# Side-chain requirements of a minibinder against a Persephonella thioredoxin-like protein

A protein surface that mixes charge, exposed backbone and hydrophobic side chains poses a problem of compensation: polar groups that give up water on binding need new partners, while nonpolar groups need a close fit. The site studied here, on a thiol-disulfide isomerase or thioredoxin from Persephonella, combined a cysteine-bearing loop, several basic residues and a patch of phenylalanine and isoleucine.

Target sequence: MKNIIVSITTAILFFSFMSYGKKAPDVYFEDLNGKKVYVEDFKGKPTVLVFWQLYCHSCKKELPEISKLAKEYEGKVRFYAVVIGTRDILQIEEKKREWGFDLPVLIAGYKAKSAFGIFGTPITVVIDKNLDIKGKIIGSRRTFRLKEILDKVVQE

Starting minibinder, 92 residues: SLLDQLNFPLDSFEEMAVRTYIVIKEYLDNGDLKGAKKHAKEKGFELILEFKDGKLVQLGIEDEEGESHNFVLDEEELEFIRELVEEEEAEQ

The predicted pose of the binder on its target:
């Protein structure tokens, strides 16, 4: 008779508990002028990263709502629309006009996309003032969850 | 990774969307567009194809409430899926 199953189960639960509050990866993005913006630069203030793609129907639904929500946190929370899979500034600006959002845009290269685990869009990541990831929201029509997370993170 | 996503609290939509994405991706990788569409419907989603100038540029899933998620695909994956779409259209 083996008691290994009990030990493995205990270890799995312990690892799950220890992985809460994961640090944001130490990577950078580029703004639309080619200037590097490092995740380390976000320290000191909560930051929302909304990962998106050109021609993303789900993003077209979510970005305008997040842009409206961002006005409620002006000065308290940084918001960025982080585009992946393109560096075409003209198309990026066209989507901002077409979809009606005014969040500042960062461009994520392969390394930043991979480090944040972006397998689909939109994915909204909330990073607190200490660079801990406090929320990860998958999909469109979910700004209510973002507001709930941000209200807690701003108070901390 | 998807393990990192599961290790972070997800709600029921997010979990179903991620699980559905995984299976759809397997169907598509195996060249089975009809299977991908059928699986999406079985899970309460529609597989959404997005076109620009007649060329497939995006895929995603959307439920009846309009909650949706688009896939991240590289150009090789997109080109393979374009061939599947063209084959399906030719059969009609």
């Amino acid at each position: 008779m083996k008691n290994i199953i009990v030990s493995i189960t205990t270890a799995i639960l312990f690892f799950s508990f220890m992985s809460y509050g994961k640090k944001a990866p130490d990577v950078y993005f580029e703004d639309l002028n080619g200037k590097k913006v490092y995740v380390e630069d976000f320290k000191g203030k909560p930051t929302v990263l909304v990962f998106w793609q050109l021609y993303c129907h789900s993003c077209k639904k979510e970005l305008p709502e997040i842009s409206k929500l961002a006005k409620e946190y002006e000065g308290k929370v940084r918001f960025y629309a982080v585009v992946i899979g393109t560096r075409d500034i003209l198309q990026i600006e066209e989507k901002k006009r077409e979809w009606g959002f005014d969040l500042p845009v960062l461009i994520a290269g392969y390394k930043a996309k991979s480090a944040f685990g972006i397998f689909g869009t939109p994915i909204t990541v909330v990073i607190d003032k200490n660079l801990d990831i406090k929320g990860k929201i998958i999909g469109s029509r979910r700004t209510f969850r973002l507001k709930e997370i941000l209200d807690k993170v701003v108070q901390e | 990774s998807l393990l990192d996503q599961l290790n972070f609290p997800l709600d029921s939509f997010e979990e179903m969307a991620v699980r559905t994405y995984i299976v759809i991706k397997e169907y598509l990788d195996n060249g089975d567009l009809k299977g991908a569409k059928k699986h999406a419907k079985e899970k309460g989603f529609e597989l959404i194809l997005e076109f620009k100038d007649g060329k497939l540029v995006q895929l995603g899933i959307e439920d009846e409430e309009g909650e949706s998620h688009n896939f991240v695909l590289d150009e090789e994956e997109l080109e393979f899926i374009r061939e599947l779409v063209e084959e399906e259209e030719a059969e009609q």

All structures and effects on binding were computed predictions, and none was measured. Each candidate was made from the best design so far, the current lead, and compared with it. At the outset, the binder's third strand lay against the target's Ser58, Thr121 and Ser140, while its second helix faced the target's Phe119, Ile138 and Arg142.

## 1. Glu50→Gln

Glu50, in the binder's first strand, rested against the target's His57 and hydrogen-bonded to its backbone. Relative to the starting design, Glu50→Gln did not alter the predicted association. Glutamine kept these contacts and added a hydrogen bond to the backbone of target Tyr55. The charge therefore seemed dispensable, and the substitution was not retained.

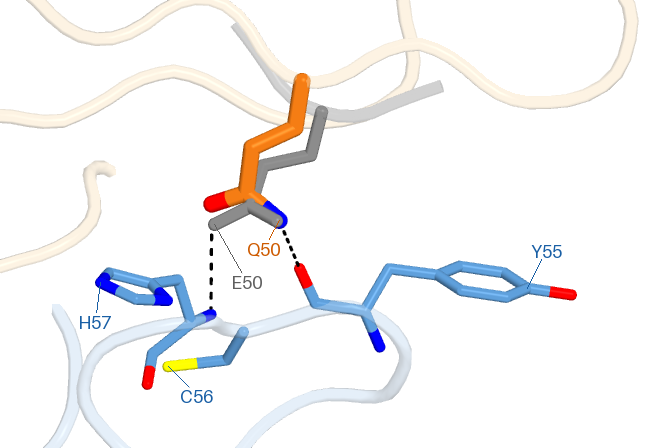
Glu50→Gln beside target Tyr55, Cys56 and His57, with the old side chain gray, the new one orange and target residues blue. Throughout, dashed lines are the polar contacts of just the one model drawn; a bond that most other predictions lack is treated as absent in the text.

## 2. Asn70→Thr

Asn70, in the binder's third strand, touched target Cys56, hydrogen-bonded to both the side chain and backbone of Ser58, and paired backbone to backbone with Thr121. Asn70→Thr was predicted to lower affinity and was set aside. Threonine preserved most of this arrangement but lost the bond to the Ser58 backbone, probably because its short, branched side chain could not reach as far.

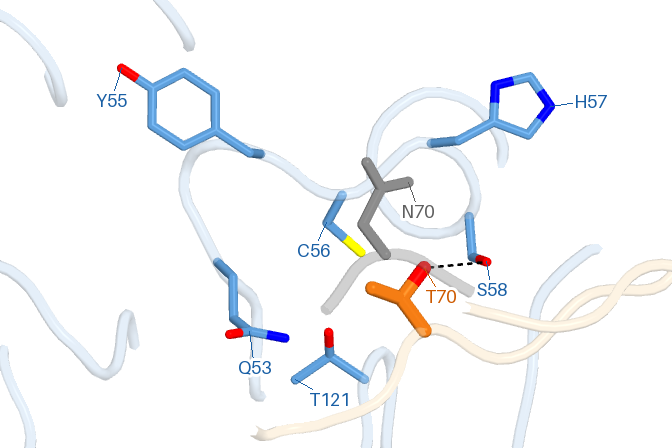
Asn70→Thr among target Cys56, His57, Ser58 and Thr121.

## 3. Lys52→Glu and Glu62→Asp

Lys52, in the binder's first strand, lay against target Tyr55. Glu62, in the second, hydrogen-bonded to target His57 and formed a salt bridge with Lys61. The double variant behaved in the model as a compromised binder and was dropped. Glu52 still touched Tyr55 and Asp62 still engaged His57, but the salt bridge disappeared. The shorter acid may have fallen short of Lys61, although the charge reversal at position 52 could also have contributed.

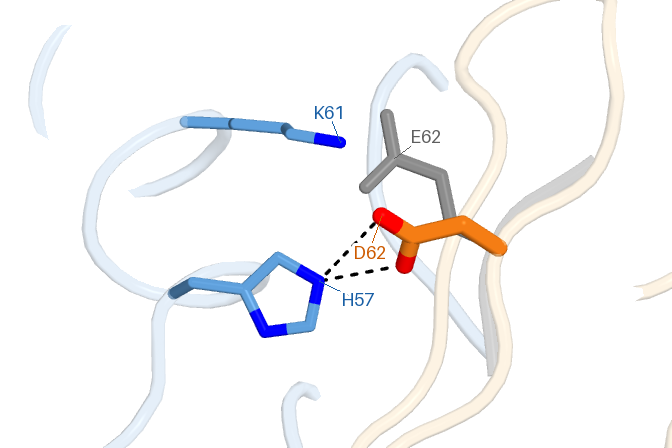
Glu62→Asp beside target His57 and Lys61.

## 4. Asp11→Tyr and Glu14→Trp

The binder's loop residue Asp11 and second-helix residue Glu14 both formed salt bridges with target Arg142 and Arg145. Glu14 also lay against target Ile138 and hydrogen-bonded to its backbone. Together, the substitutions greatly weakened the predicted association and were rejected. The model could not place this binder reliably, so no new contacts could be assigned. Bulky aromatics presumably left the arginines without counter-charges, but the two effects could not be separated.

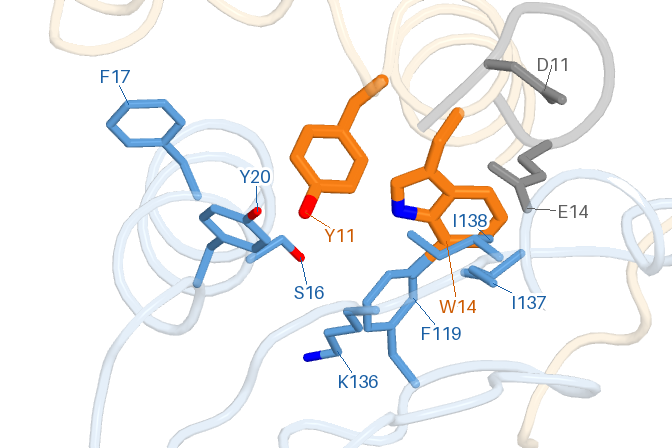
Asp11→Tyr and Glu14→Trp, with target Phe17, Tyr20, Phe119 and Ile138 among the residues drawn.

## 5. Phe8→Trp

Phe8, in a binder loop, lay across target Lys134, Gly135 and Lys136. Phe8→Trp was computed to preserve affinity, and the lead stood. The larger ring exchanged Lys136 for contacts with target Tyr20 and Ile149, suggesting a surface that accommodated either aromatic without rewarding extra size.

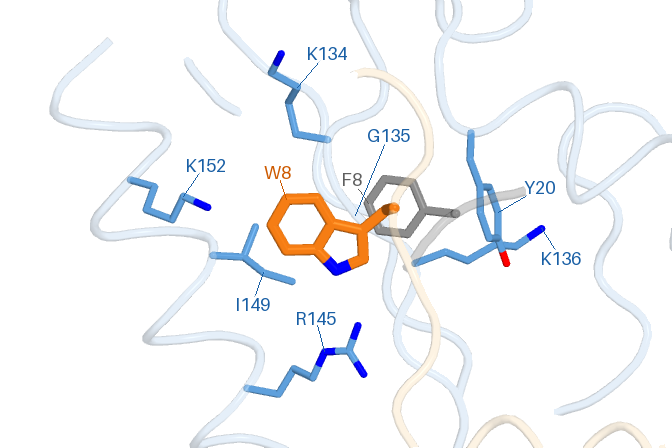
Phe8→Trp near target Tyr20, Lys134, Gly135, Lys136 and Ile149, with the old binder superimposed on the new pose.

## 6. Asn70→Asp

The binder's Asn70 sat beside target Cys56, hydrogen-bonded to Ser58 and paired with the Thr121 backbone. Asn70→Asp behaved as an improved binder in the prediction and became the current lead. Aspartate kept these interactions while also touching target His57 and hydrogen-bonding to its backbone. These target residues lie at the start of a helix, where backbone NH groups are typically unpaired. A carboxylate of nearly the same shape as the amide plausibly capped them better.

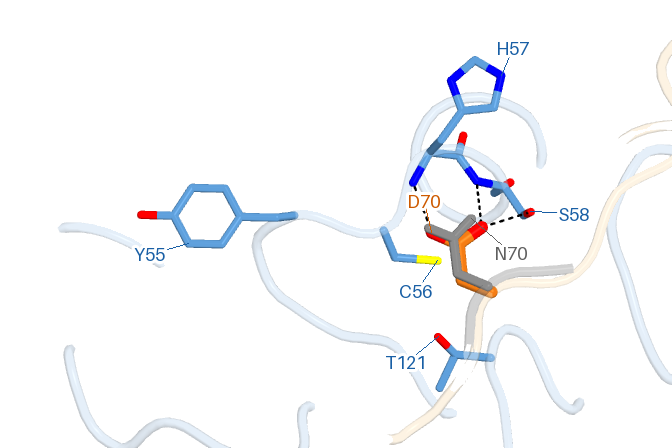
Asn70→Asp at target Cys56, His57, Ser58 and Thr121, with the old binder superimposed on the new pose.

## 7. Glu87→Ala

Glu87, in the binder's fourth helix, had no persistent contact with the target. Glu87→Ala left the predicted association unchanged and was not kept. Alanine likewise made no lasting contact, consistent with a position outside the interface.

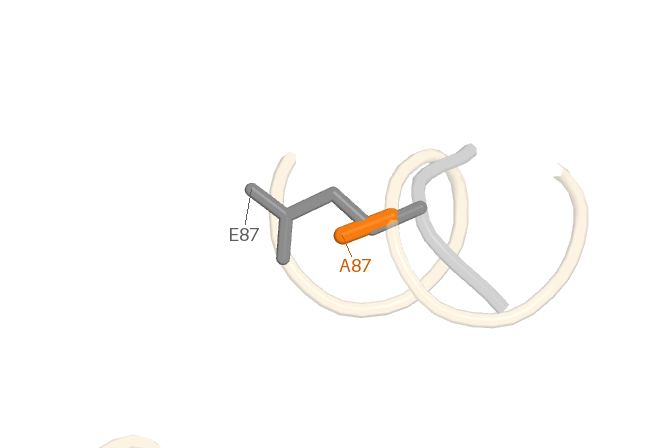
Glu87→Ala, with no target residue near enough to be drawn.

## 8. Asp70→Ala

The binder's Asp70 hydrogen-bonded to the backbone of target His57 and Ser58 and to the Ser58 side chain. Asp70→Ala was predicted to be affinity-lowering, so aspartate stayed. Alanine retained the Cys56 contact and backbone pairing with Thr121 but lost all side-chain hydrogen bonding, and binder Glu62 lost its bond to His57. Backbone pairing apparently could not make up for the missing polar group.

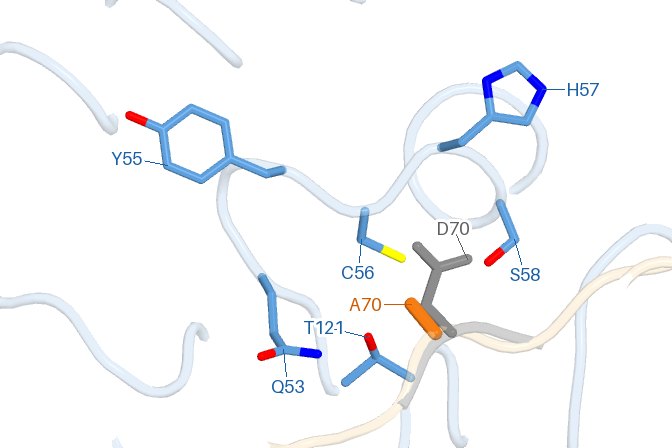
Asp70→Ala near target Cys56, His57, Ser58 and Thr121.

## 9. His69→Ser

His69, in the binder's third strand, touched target Phe119, Gly120, Ile123 and Ile138, while its backbone hydrogen-bonded to Ser58. His69→Ser was modelled as equivalent to the current lead and did not replace it. Serine kept only the backbone bond. The ring's packing may have added little, perhaps because burying a polar imidazole carries its own cost.

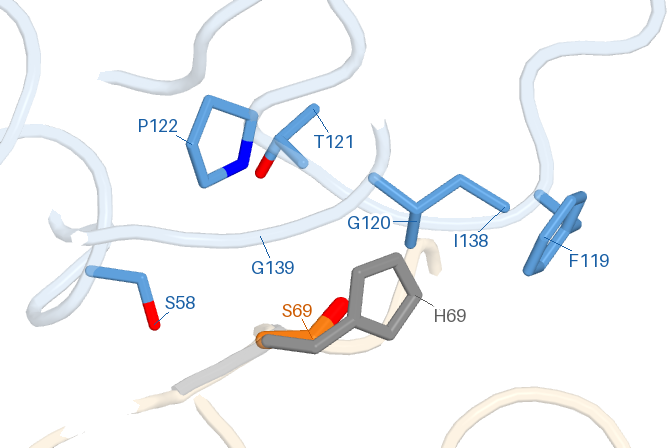
His69→Ser near target Ser58, Phe119, Gly120 and Ile138.

## 10. Glu62→Lys

The binder's Glu62 linked target His57 and Lys61 through a hydrogen bond and a salt bridge. Relative to the current lead, Glu62→Lys sharply weakened the computed association and was discarded. Lysine found no stable partner, and the backbones of binder Glu65 and Gly66 lost their bonds to target Arg141 and Lys61, respectively. Repulsion from Lys61 was a likely cause, in keeping with the milder decline in the Asp62 candidate, which lost the salt bridge but kept the negative charge.

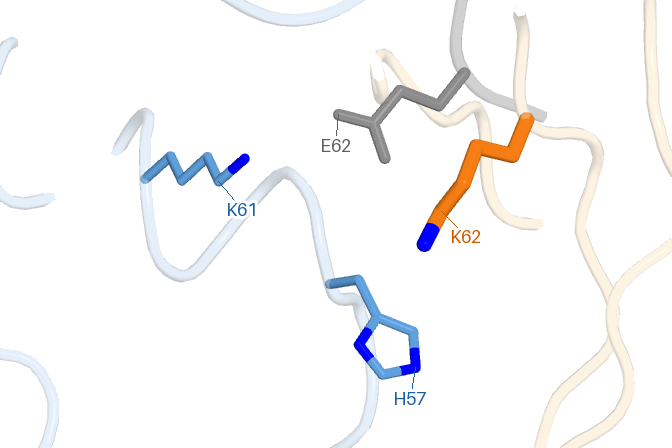
Glu62→Lys beside target His57 and Lys61.

## 11. Glu14→Phe

The binder's Glu14 paired with target Arg142 and Arg145 and hydrogen-bonded to the Ile138 backbone. Glu14→Phe was predicted to lower affinity severely and was not adopted. The ring contacted target Phe17 and Ile138, but the polar interactions vanished and the binder shifted position. Hydrophobic contact seemed a poor replacement for the carboxylate, whose loss might also have been enough to account for the earlier double aromatic candidate.

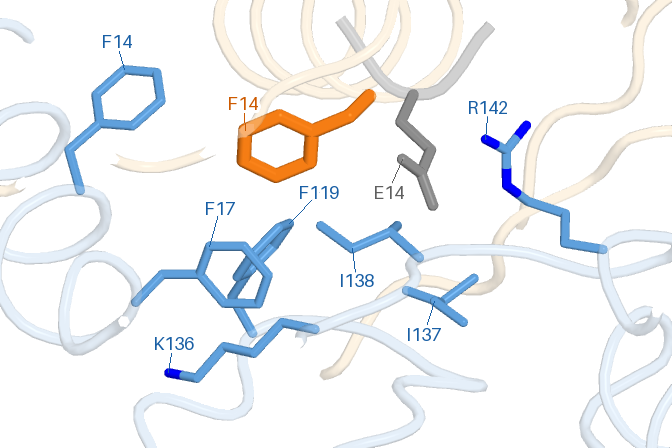
Glu14→Phe near target Phe17, Phe119, Ile138 and Arg142.

## 12. Asp70→Phe

The binder's Asp70 held target His57 and Ser58 through side-chain hydrogen bonds. Asp70→Phe behaved in the model as a heavily compromised binder and was rejected. Phenylalanine touched Cys56 and His57 and kept the Thr121 backbone pairing, but its ring could not replace those bonds. Binder Glu62 also lost both His57 and Lys61, suggesting that the added bulk disturbed the neighbouring polar network.

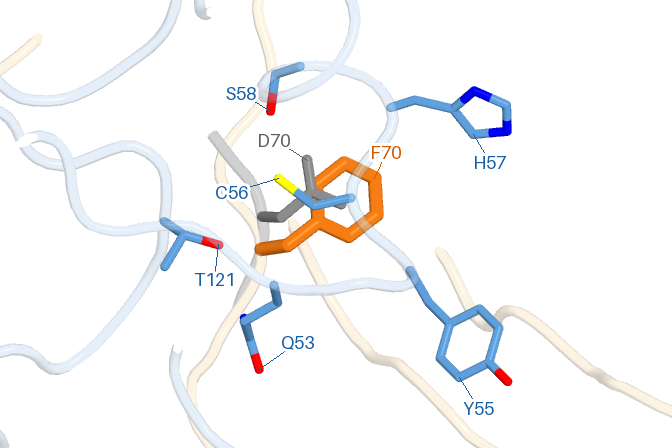
Asp70→Phe among target Cys56, His57, Ser58 and Thr121.

## 13. Asp70→Ser and Glu76→Asp

The binder's Asp70 engaged the target's His57 and Ser58 backbone, whereas Glu76, in its fourth helix, had no lasting target contact. The pair greatly weakened the predicted association and was not carried forward. Ser70 bonded to the Ser58 side chain but to neither of those backbone groups, and Asp76 remained unengaged. The lost capping probably mattered, although the contacts did not explain why this candidate fared worse than alanine, and a contribution from Asp76 could not be excluded.

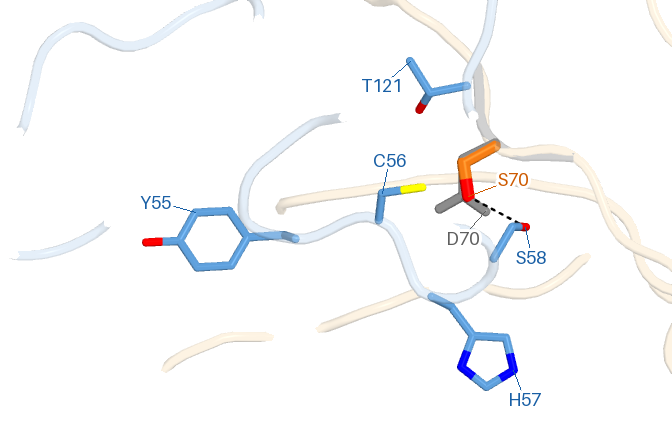
Asp70→Ser near target Cys56, His57, Ser58 and Thr121.

## 14. Val72→Ala

Val72, in the loop after the binder's third strand, nestled among target Ile84, Ile118, Phe119 and Gly120 and paired with the Phe119 backbone. Val72→Ala was computed to be affinity-preserving, leaving the lead in place. Alanine kept only the packing and backbone bond with Phe119, which suggested that the wider hydrophobic contact contributed little.

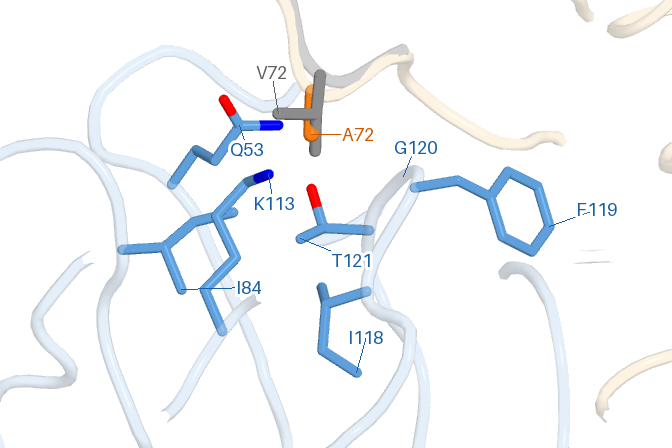
Val72→Ala near target Ile84, Ile118, Phe119 and Gly120.

## 15. Tyr21→Met

Tyr21, in the binder's second helix, rested on target Phe119. Tyr21→Met was modelled as an improved binder and became the current lead. Methionine itself made no persistent target contact. However, binder Val18 now reached target Ile138, and binder His69 left Phe119 and hydrogen-bonded to the backbone of Thr121 and Pro122. The benefit was presumably indirect, with a slimmer, flexible side chain letting its neighbours settle differently.

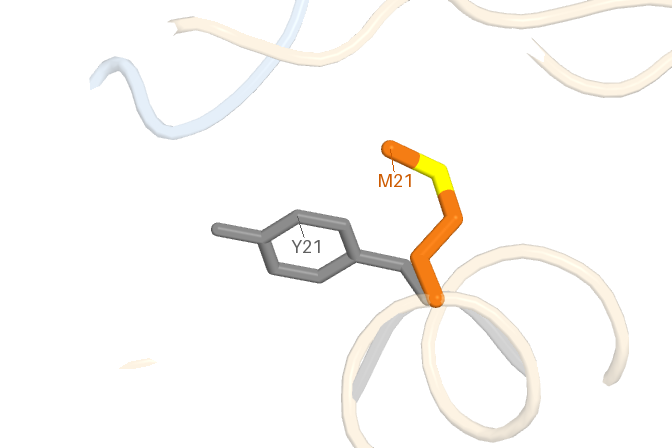
Tyr21→Met, with the old binder superimposed on the new pose and no target residue near enough to be drawn.

## 16. Glu67→Arg and His69→Ser

In the binder's third strand, Glu67 touched target Arg141 and formed a salt bridge with Arg142. His69 contacted target Gly120, Thr121, Ile123, Ile138 and Gly139 and hydrogen-bonded to the Thr121 and Pro122 backbone. Relative to the current lead, the pair strengthened the predicted association and was retained. Arg67 still lay against Arg141 but now placed a like charge near Arg142, while Ser69 kept only its backbone bond to Ser58. Farther away, binder Phe8 gained backbone pairing with target Lys134 and contacts with Ile149 and Lys152.

The local contacts did not explain the gain. His69→Ser had been neutral alone, but in an earlier lead, so neither substitution could be given sole credit.

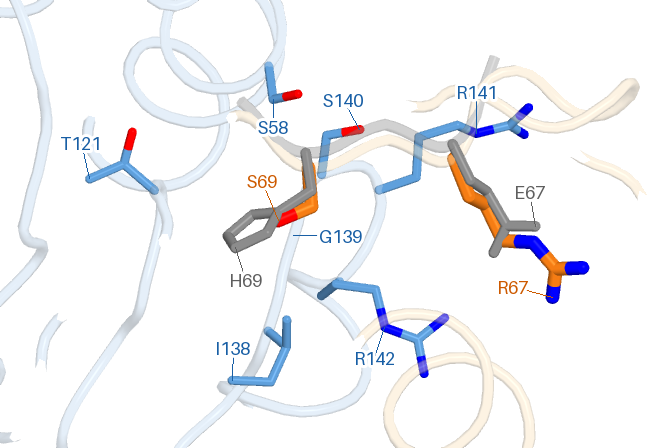
Glu67→Arg and His69→Ser near target Ser58, Thr121, Ile138, Arg141 and Arg142.

## The resulting design and the preferences of the site

The best design overall carried Tyr21→Met, Glu67→Arg, His69→Ser and Asn70→Asp. It had a confidently modelled interface and was predicted to bind far better than the starting design.

Final sequence: SLLDQLNFPLDSFEEMAVRTMIVIKEYLDNGDLKGAKKHAKEKGFELILEFKDGKLVQLGIEDEEGRSSDFVLDEEELEFIRELVEEEEAEQ

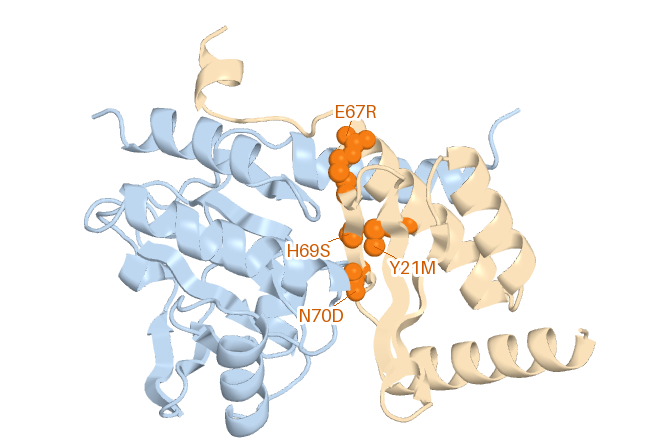
The final complex, with the target pale blue, the binder pale orange and side chains that differ from the start shown as orange spheres.

The predictions favored acids at three binder positions: aspartate at 70 for the backbone of target His57 and Ser58, glutamate at 62 for His57 and Lys61, and glutamate at 14 for Arg142, Arg145 and the Ile138 backbone. Binder Asp11 shared those arginines but was never changed alone. Binder Ser68, also bonded to target Ser58, Lys61 and Ser140, went untested.

The models further preferred methionine to tyrosine at binder position 21 and favored Arg67 together with Ser69, so not every salt bridge was required. Binder positions 8, 50, 69, 72 and 87 tolerated the single substitutions tried. What the predictions disfavored was an aromatic at 14 or 70, a positive charge at 62, and a side chain at 70 unable to hydrogen-bond to the target's Ser58 backbone.